The target is an NAD(P)-binding domain-containing protein from Alphaproteobacteria.

Target sequence: MRIIVIGGSGRTGILIVEKLVAAGHSVVATIRNPKHMAETVKRGAETIVLDLDKSPLSDFTTTMKGADAVVFAAGSAAGESSALDRIGTRRTVHAAENAGVRRYLSISAIGASTGLSIRSMDDEMKDYYKQKRAAAKFITGSSLDWTILEPGELTDGGGTGKVLLSQQAINEESVPREDVAAVTVALLEEPKSAGKVVQLTRGTQTIATALKAALS

Starting minibinder sequence: MFEVTPQEAAEMTLEELLALGREQASAAEEGRVDVSNGNFREPVRIVIQALKARFNELDEEQEAYPKGSPEAKRLEEQMAAVDEVRMRLNKI

Modelled complex:
Amino acid sequence: MRIIVIGGSGRTGILIVEKLVAAGHSVVATIRNPKHMAETVKRGAETIVLDLDKSPLSDFTTTMKGADAVVFAAGSAAGESSALDRIGTRRTVHAAENAGVRRYLSISAIGASTGLSIRSMDDEMKDYYKQKRAAAKFITGSSLDWTILEPGELTDGGGTGKVLLSQQAINEESVPREDVAAVTVALLEEPKSAGKVVQLTRGTQTIATALKAALS
Amino acid sequence: MFEVTPQEAAEMTLEELLALGREQASAAEEGRVDVSNGNFREPVRIVIQALKARFNELDEEQEAYPKGSPEAKRLEEQMAAVDEVRMRLNKI
């Protein structure tokens, strides 16, 4: 497949790019900062500099023409600017629709789609989840063959290859970014994940087993 | 009942197109139409496509104005209304 990875130089995005290339896909990574171009090119991705907030919508549409799928891996961890999740999601959803690209996978956070109570959270966390919720509404309200992956708290370090995946609400636990990237690739290649919100934490099952169980 | 051609939808004002889309969505949500009927679904598809085209025009027009200007805010409100109606119609 030809796959567009939005935010391809981010900590999770770069791992997704790497795994998609290793799986034999043609990858176009978008990056905001041109200083990161070598990182994505070195991993075998075609790389385009696009700013989610400032680049014209038509530039995203042009980038997406002829692709089979879009992966939205840009955005904030807790404590980063959260407006990019809402703005970037809205714009890339519209661009995918304009380009005729139906497959769209977004990386969100546990509880963003299911109405997790945020009233006891501090202002930064309230805004983070509000932006993730707004982004999810654009995705689920679209005509796309979308999947929303909702991982728990992201950690760095080597992946375990062992996860818990569920369409039902699960307790938030941590999960390595490496395992999030591996699950992202597996979900993208699975048509049964279309129209699904899937939560992800560390667990005891292989990704293949957990994915089969979550989508059965 | 909700018959419209692509040419007619393209000639509507944004307000007329939004009003038509809202009535289509309400009819479906309230069970006043058989949502599986092609005579209903085709007009819905036409309205969705017209709203998509209008969103792209509004977004392009907005680029001509400073962020936060009255013109940019008015266009953003129109774009938000388009999004709202399209989301309701896409559920059909």

All structures and outcomes here are computed predictions, untested by experiment.

What does M79D, in the binder's helix 4, do to the starting design? Predicted affinity falls sharply. M79 only grazes the target's R90, and the mutant has no reliable docked structure, so the contacts leave the loss unexplained. The starting design remains the parent sequence, which is replaced only when a mutant ranks higher.

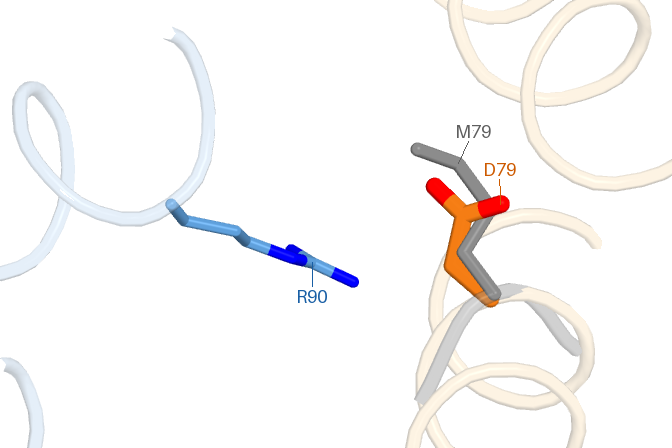
M79D near the target's R90, overlaid on the parent's pose, with the old side chain gray, the new one orange and the target blue. These views use one predicted model apiece and draw its polar contacts as dashes; the text goes by what most predictions agree on, which may be fewer bonds.

How does A80Q+D83Q fare in the same helix? It ranks far lower. A80 lies at the edge of the target's R90, while D83 forms a salt bridge with that arginine, hydrogen-bonds to H94 and rests against F138. The mutant cannot be placed with confidence. Losing the aspartate's charge is a plausible cause, but the mutations are not tested separately.

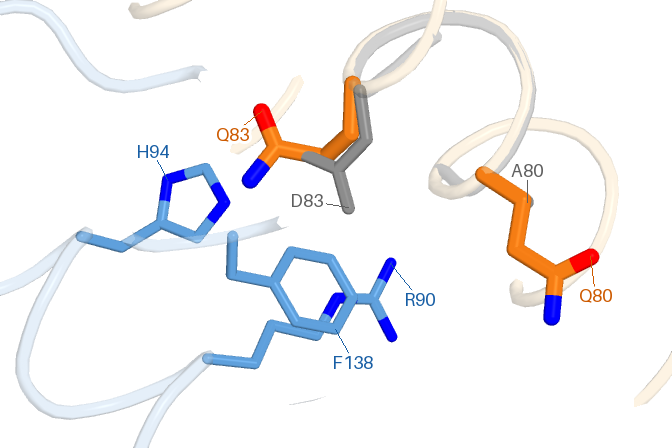
A80Q+D83Q overlaid on the parent's pose, with target residues R90, H94 and F138.

What about A80Q+M87S, also in helix 4? The calculation strongly disfavors it and finds no dependable binding mode. M87 lies against the target's F138 and G141, a patch that small, polar serine would probably cover poorly. The glutamine near the target's R90 may share the blame.

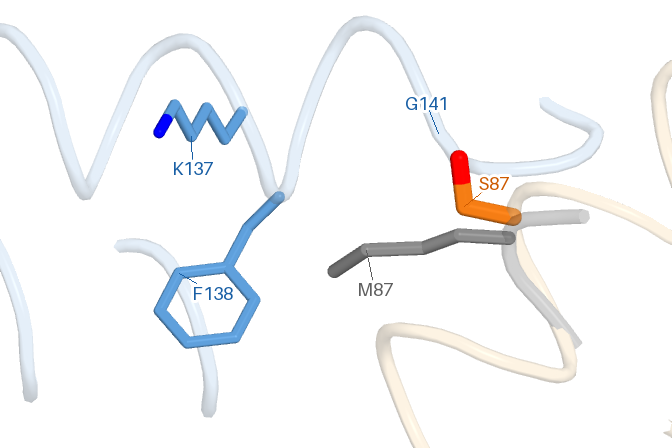
M87S with target residues K137, F138 and G141.

What follows from R86T in the binder's helix 4? Predicted affinity falls steeply. The arginine hydrogen-bonds to the target's H94 and forms a salt bridge with E97. Threonine is short and uncharged, so it presumably cannot replace these interactions, though the mutant's placement is uncertain.

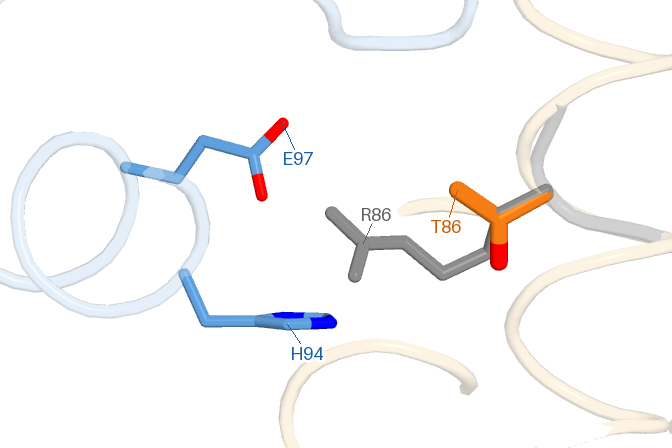
R86T overlaid on the parent's pose, with target residues H94 and E97.

Where does F55L+N56G, in helix 3, rank? It comes far below the parent sequence. F55 nestles against the target's R90 and H94, and N56 hydrogen-bonds to N98. No convincing complex emerges for the mutant. The missing ring, the missing amide or glycine's tendency to loosen a helix could each contribute.

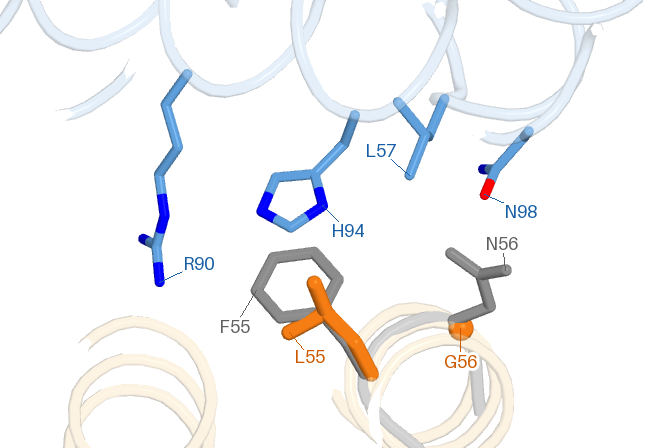
F55L+N56G overlaid on the parent's pose, with target residues L57, R90, H94 and N98.

How does the calculation treat K52H in helix 3? The mutant is heavily disfavored. K52 lies along the target's E97 and N98 and donates a hydrogen bond to the E97 backbone. Histidine, shorter and mostly neutral, may lack the reach or charge for this site, but its contacts cannot be assigned reliably.

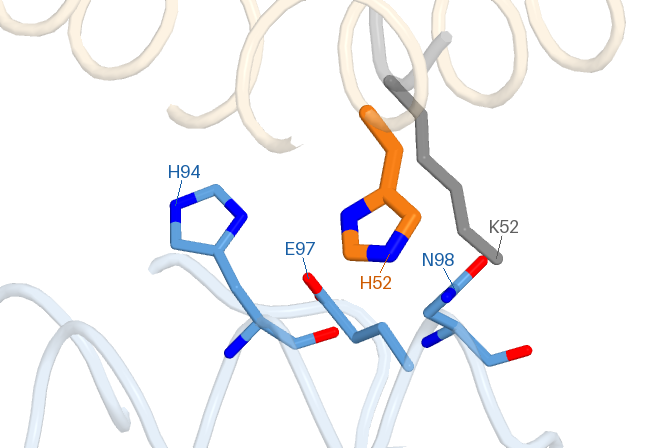
K52H with target residues H94, E97 and N98.

What happens with R86A in the binder? It ranks far lower, with no well-defined complex. Alanine's methyl group can neither hydrogen-bond to the target's H94 nor pair with E97. Together with the threonine result, this suggests a need for length, positive charge or both.

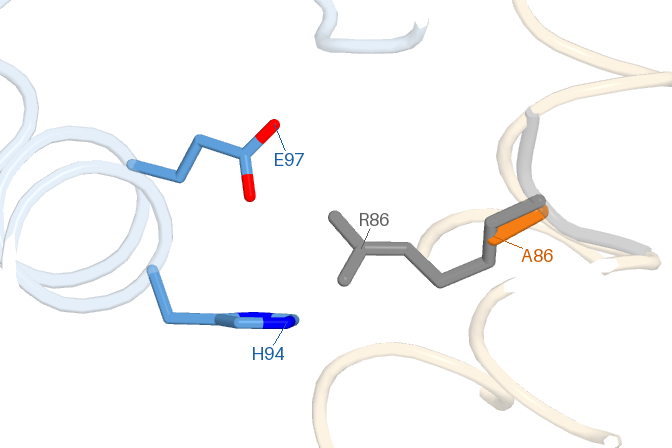
R86A overlaid on the parent's pose, with target residues H94 and E97.

What is the effect of E63K, a charge reversal in helix 3? Predicted affinity rises sharply, and the mutant becomes the parent sequence. E63 only brushes the target's P56 and L57, while K63 sits near the target's R91, a like charge that should repel it. Elsewhere, the binder's M79 and R86 settle against R90 and H94 respectively, while K52 loses its hydrogen bond to E97 and its contact with N98. A shift in packing may help, but the contacts do not clearly explain so large a gain.

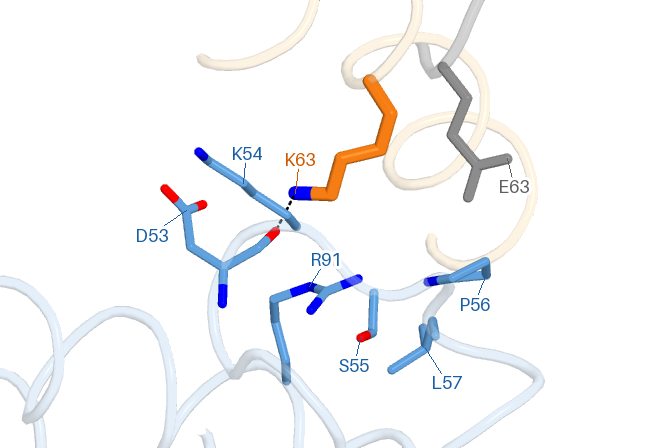
E63K with target residues D53 through L57 and R91.

How does K63Y compare with this parent sequence? It ranks lower, so K63 stays. Tyrosine removes the like-charge pairing, hydrogen-bonds to the target's R91 and the backbones of D53 and S55, and leans on K54 and P56. However, the binder's M79 and R86 lose their packing against R90 and H94. Richer contacts at one position may come at the expense of the fit elsewhere.

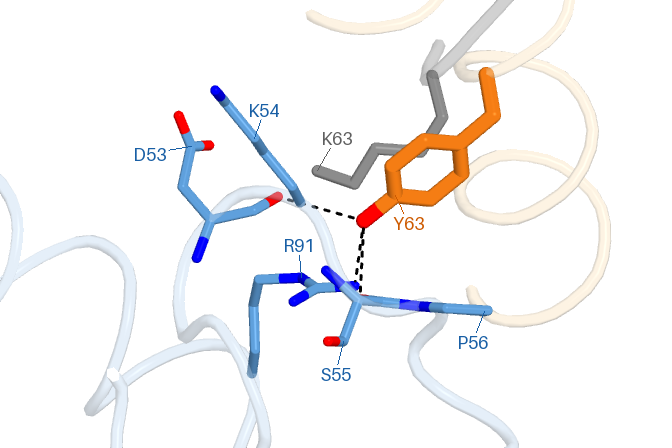
K63Y with target residues D53 through P56 and R91.

What does R86K do in the binder? The calculation favors it, and it is carried forward. Lysine keeps the salt bridge to the target's E97 while giving up arginine's hydrogen bond and packing with H94. Given the threonine and alanine results, a positive charge that reaches E97 appears to be what matters. Why lysine outranks arginine is not evident from the contacts.

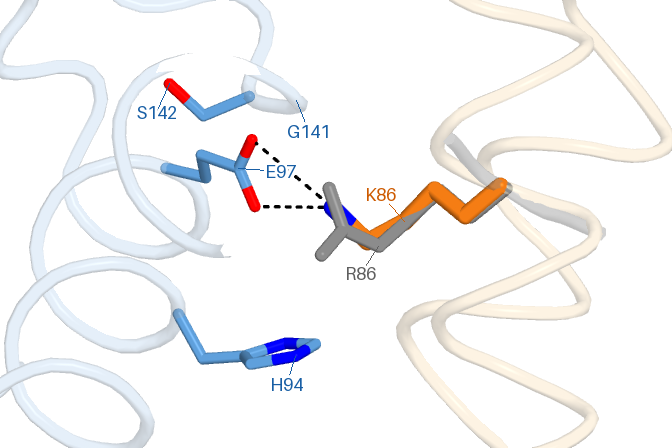
R86K with target residues H94, E97, G141 and S142.

How does F55Y, which adds a hydroxyl in helix 3, fare? Predicted affinity falls a long way. Like phenylalanine, tyrosine sits against the target's L57, R90 and H94. It adds a hydrogen bond to R90, while the binder's M79 loses its packing there. The hydroxyl may be costly to bury, or may nudge R90 out of a better position.

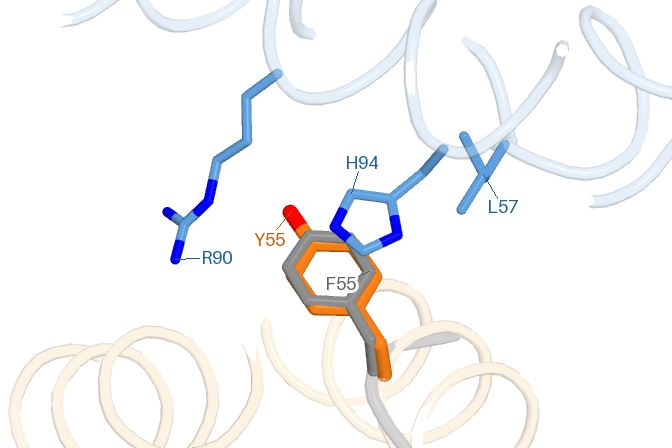
F55Y with target residues L57, R90 and H94.

What about F55V+M87Y, which alters helices 3 and 4 together? This mutant ranks far lower and has no trustworthy docked arrangement. Valine probably cannot span the target's L57, R90 and H94 as F55 does, and rigid tyrosine may fit F138 and G141 less well than flexible methionine. Either or both could be responsible.

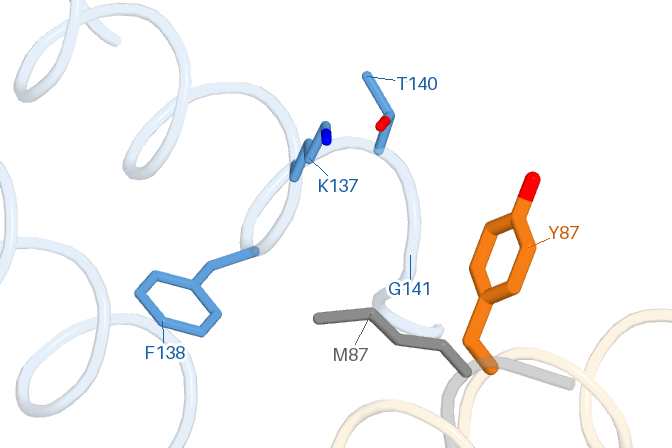
M87Y with target residues K137, F138, T140 and G141.

What comes of the charge reversal E61R in helix 3? Predicted affinity is essentially unchanged, and the parent sequence keeps E61. Neither side chain makes a lasting contact with the target, which probably explains why the charge matters so little.

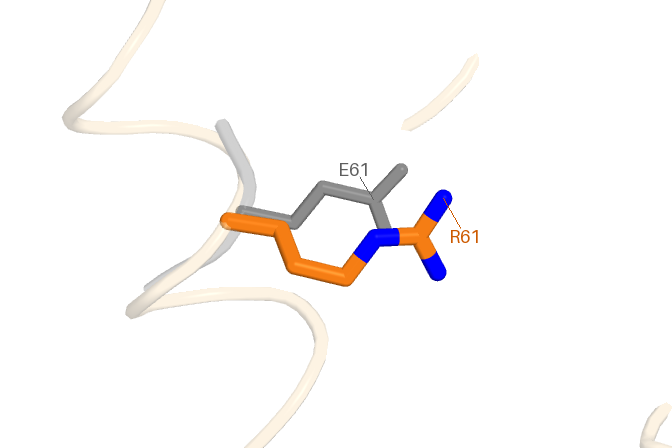
E61R, with no target residue near enough to draw.

Where does N56Y, in the same helix, rank? It ranks much lower. N56 touches the target's L57 and hydrogen-bonds to N98. Tyrosine keeps both interactions, adding packing against N98 and a hydrogen bond to T61, while the binder's K63 gains contact with K54. These gains do not account for the fall, though the bulky ring may be awkward to accommodate.

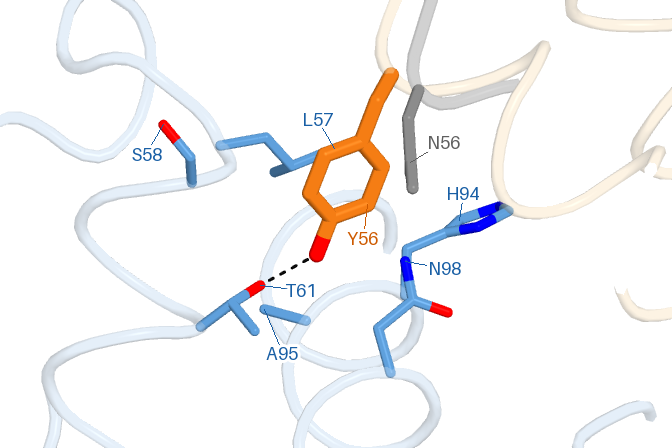
N56Y with target residues including L57, T61, H94 and N98.

How does N56E+A80D, adding an acid to each of helices 3 and 4, fare? Predicted affinity rises, and both mutations enter the parent sequence. E56 stays against the target's L57 but loses the hydrogen bond to N98. D80 forms a salt bridge with the target's R90, which alanine scarcely reaches. The binder's E76 also pairs with the target's R86 and K63 meets K54, while M79 loses its packing on R90. Better charge matching around the target's arginines is a likely reason, although neither mutation can be credited alone.

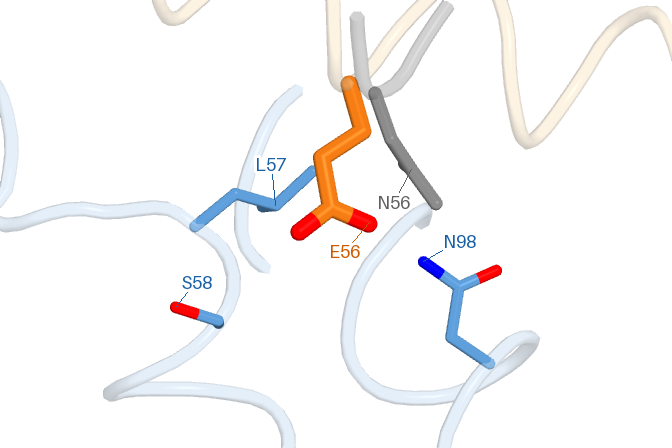
N56E with target residues L57, S58 and N98.

What does F55Q do in helix 3? It is strongly disfavored by the calculation. Glutamine touches and hydrogen-bonds to the target's H94 but gives up the ring's contacts with L57 and R90. Although the binder's K52 gains contact with H94, D83 loses its hydrogen bond to that histidine and K86 its packing there. The M79 backbone also loses a hydrogen bond to R90. Phenylalanine thus seems to support the surrounding interface.

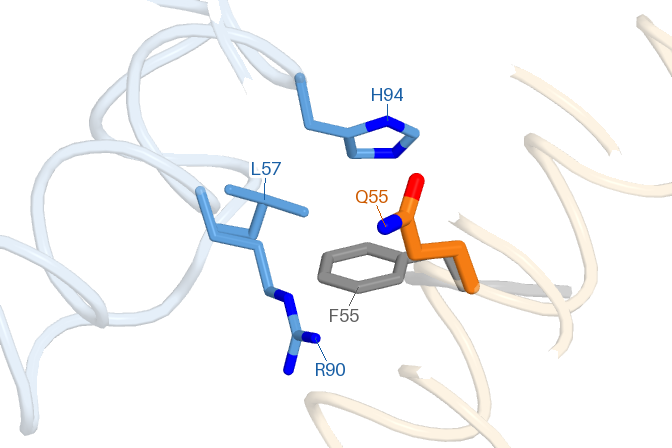
F55Q with target residues L57, R90 and H94.

How does D80P in helix 4 compare? Predicted affinity drops sharply, so D80 is retained. Proline cannot form aspartate's salt bridge with the target's R90, and the mutant finds no secure position on the target. Because earlier designs dock with alanine here, proline's distortion of the helix probably adds to the loss.

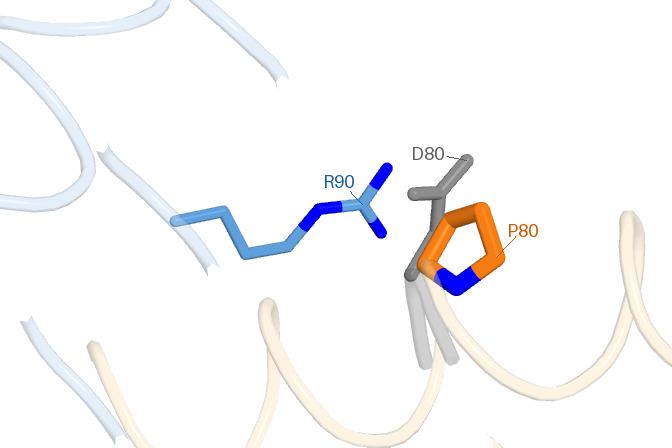
D80P with the target's R90.

The best design overall carries N56E+E63K+A80D+R86K and ranks far higher than the start, with a confidently predicted interface.

Final sequence: MFEVTPQEAAEMTLEELLALGREQASAAEEGRVDVSNGNFREPVRIVIQALKARFEELDEEQKAYPKGSPEAKRLEEQMDAVDEVKMRLNKI

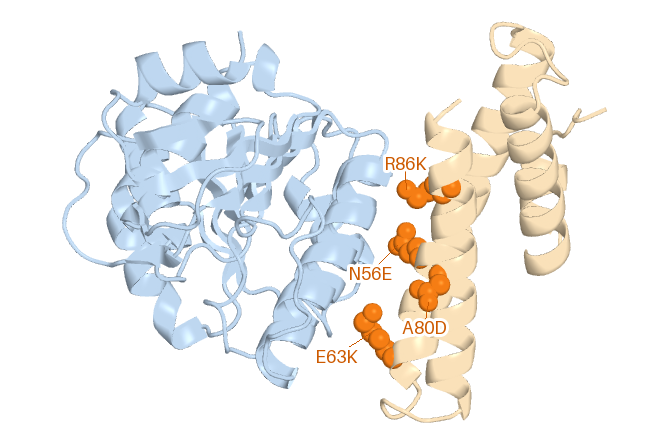
The final complex, with the target pale blue, the binder pale orange and the side chains that differ from the start as orange spheres.

Against this target, the predictions favor nonpolar packing surrounded by matched charges on binder helices 3 and 4. Phenylalanine at position 55 covers the target's L57, R90 and H94, and methionine at 87 covers F138 and G141. Acids at 76, 80 and 83 gather around the target's R90, although the mutations at 83 and 87 are tested only alongside others. Long, positive side chains suit binder positions 52 and 86 beside the target's E97, with lysine preferred among those tried. Lysine is also favored at 63, for unclear reasons.

The predictions disfavor tyrosine or glutamine at 55, tyrosine at 56, histidine at 52, short neutral residues at 86, aspartate at 79 and proline at 80. An added hydrogen bond is a poor guide by itself, since the tyrosines at 55, 56 and 63 all add hydrogen bonding while lowering predicted affinity.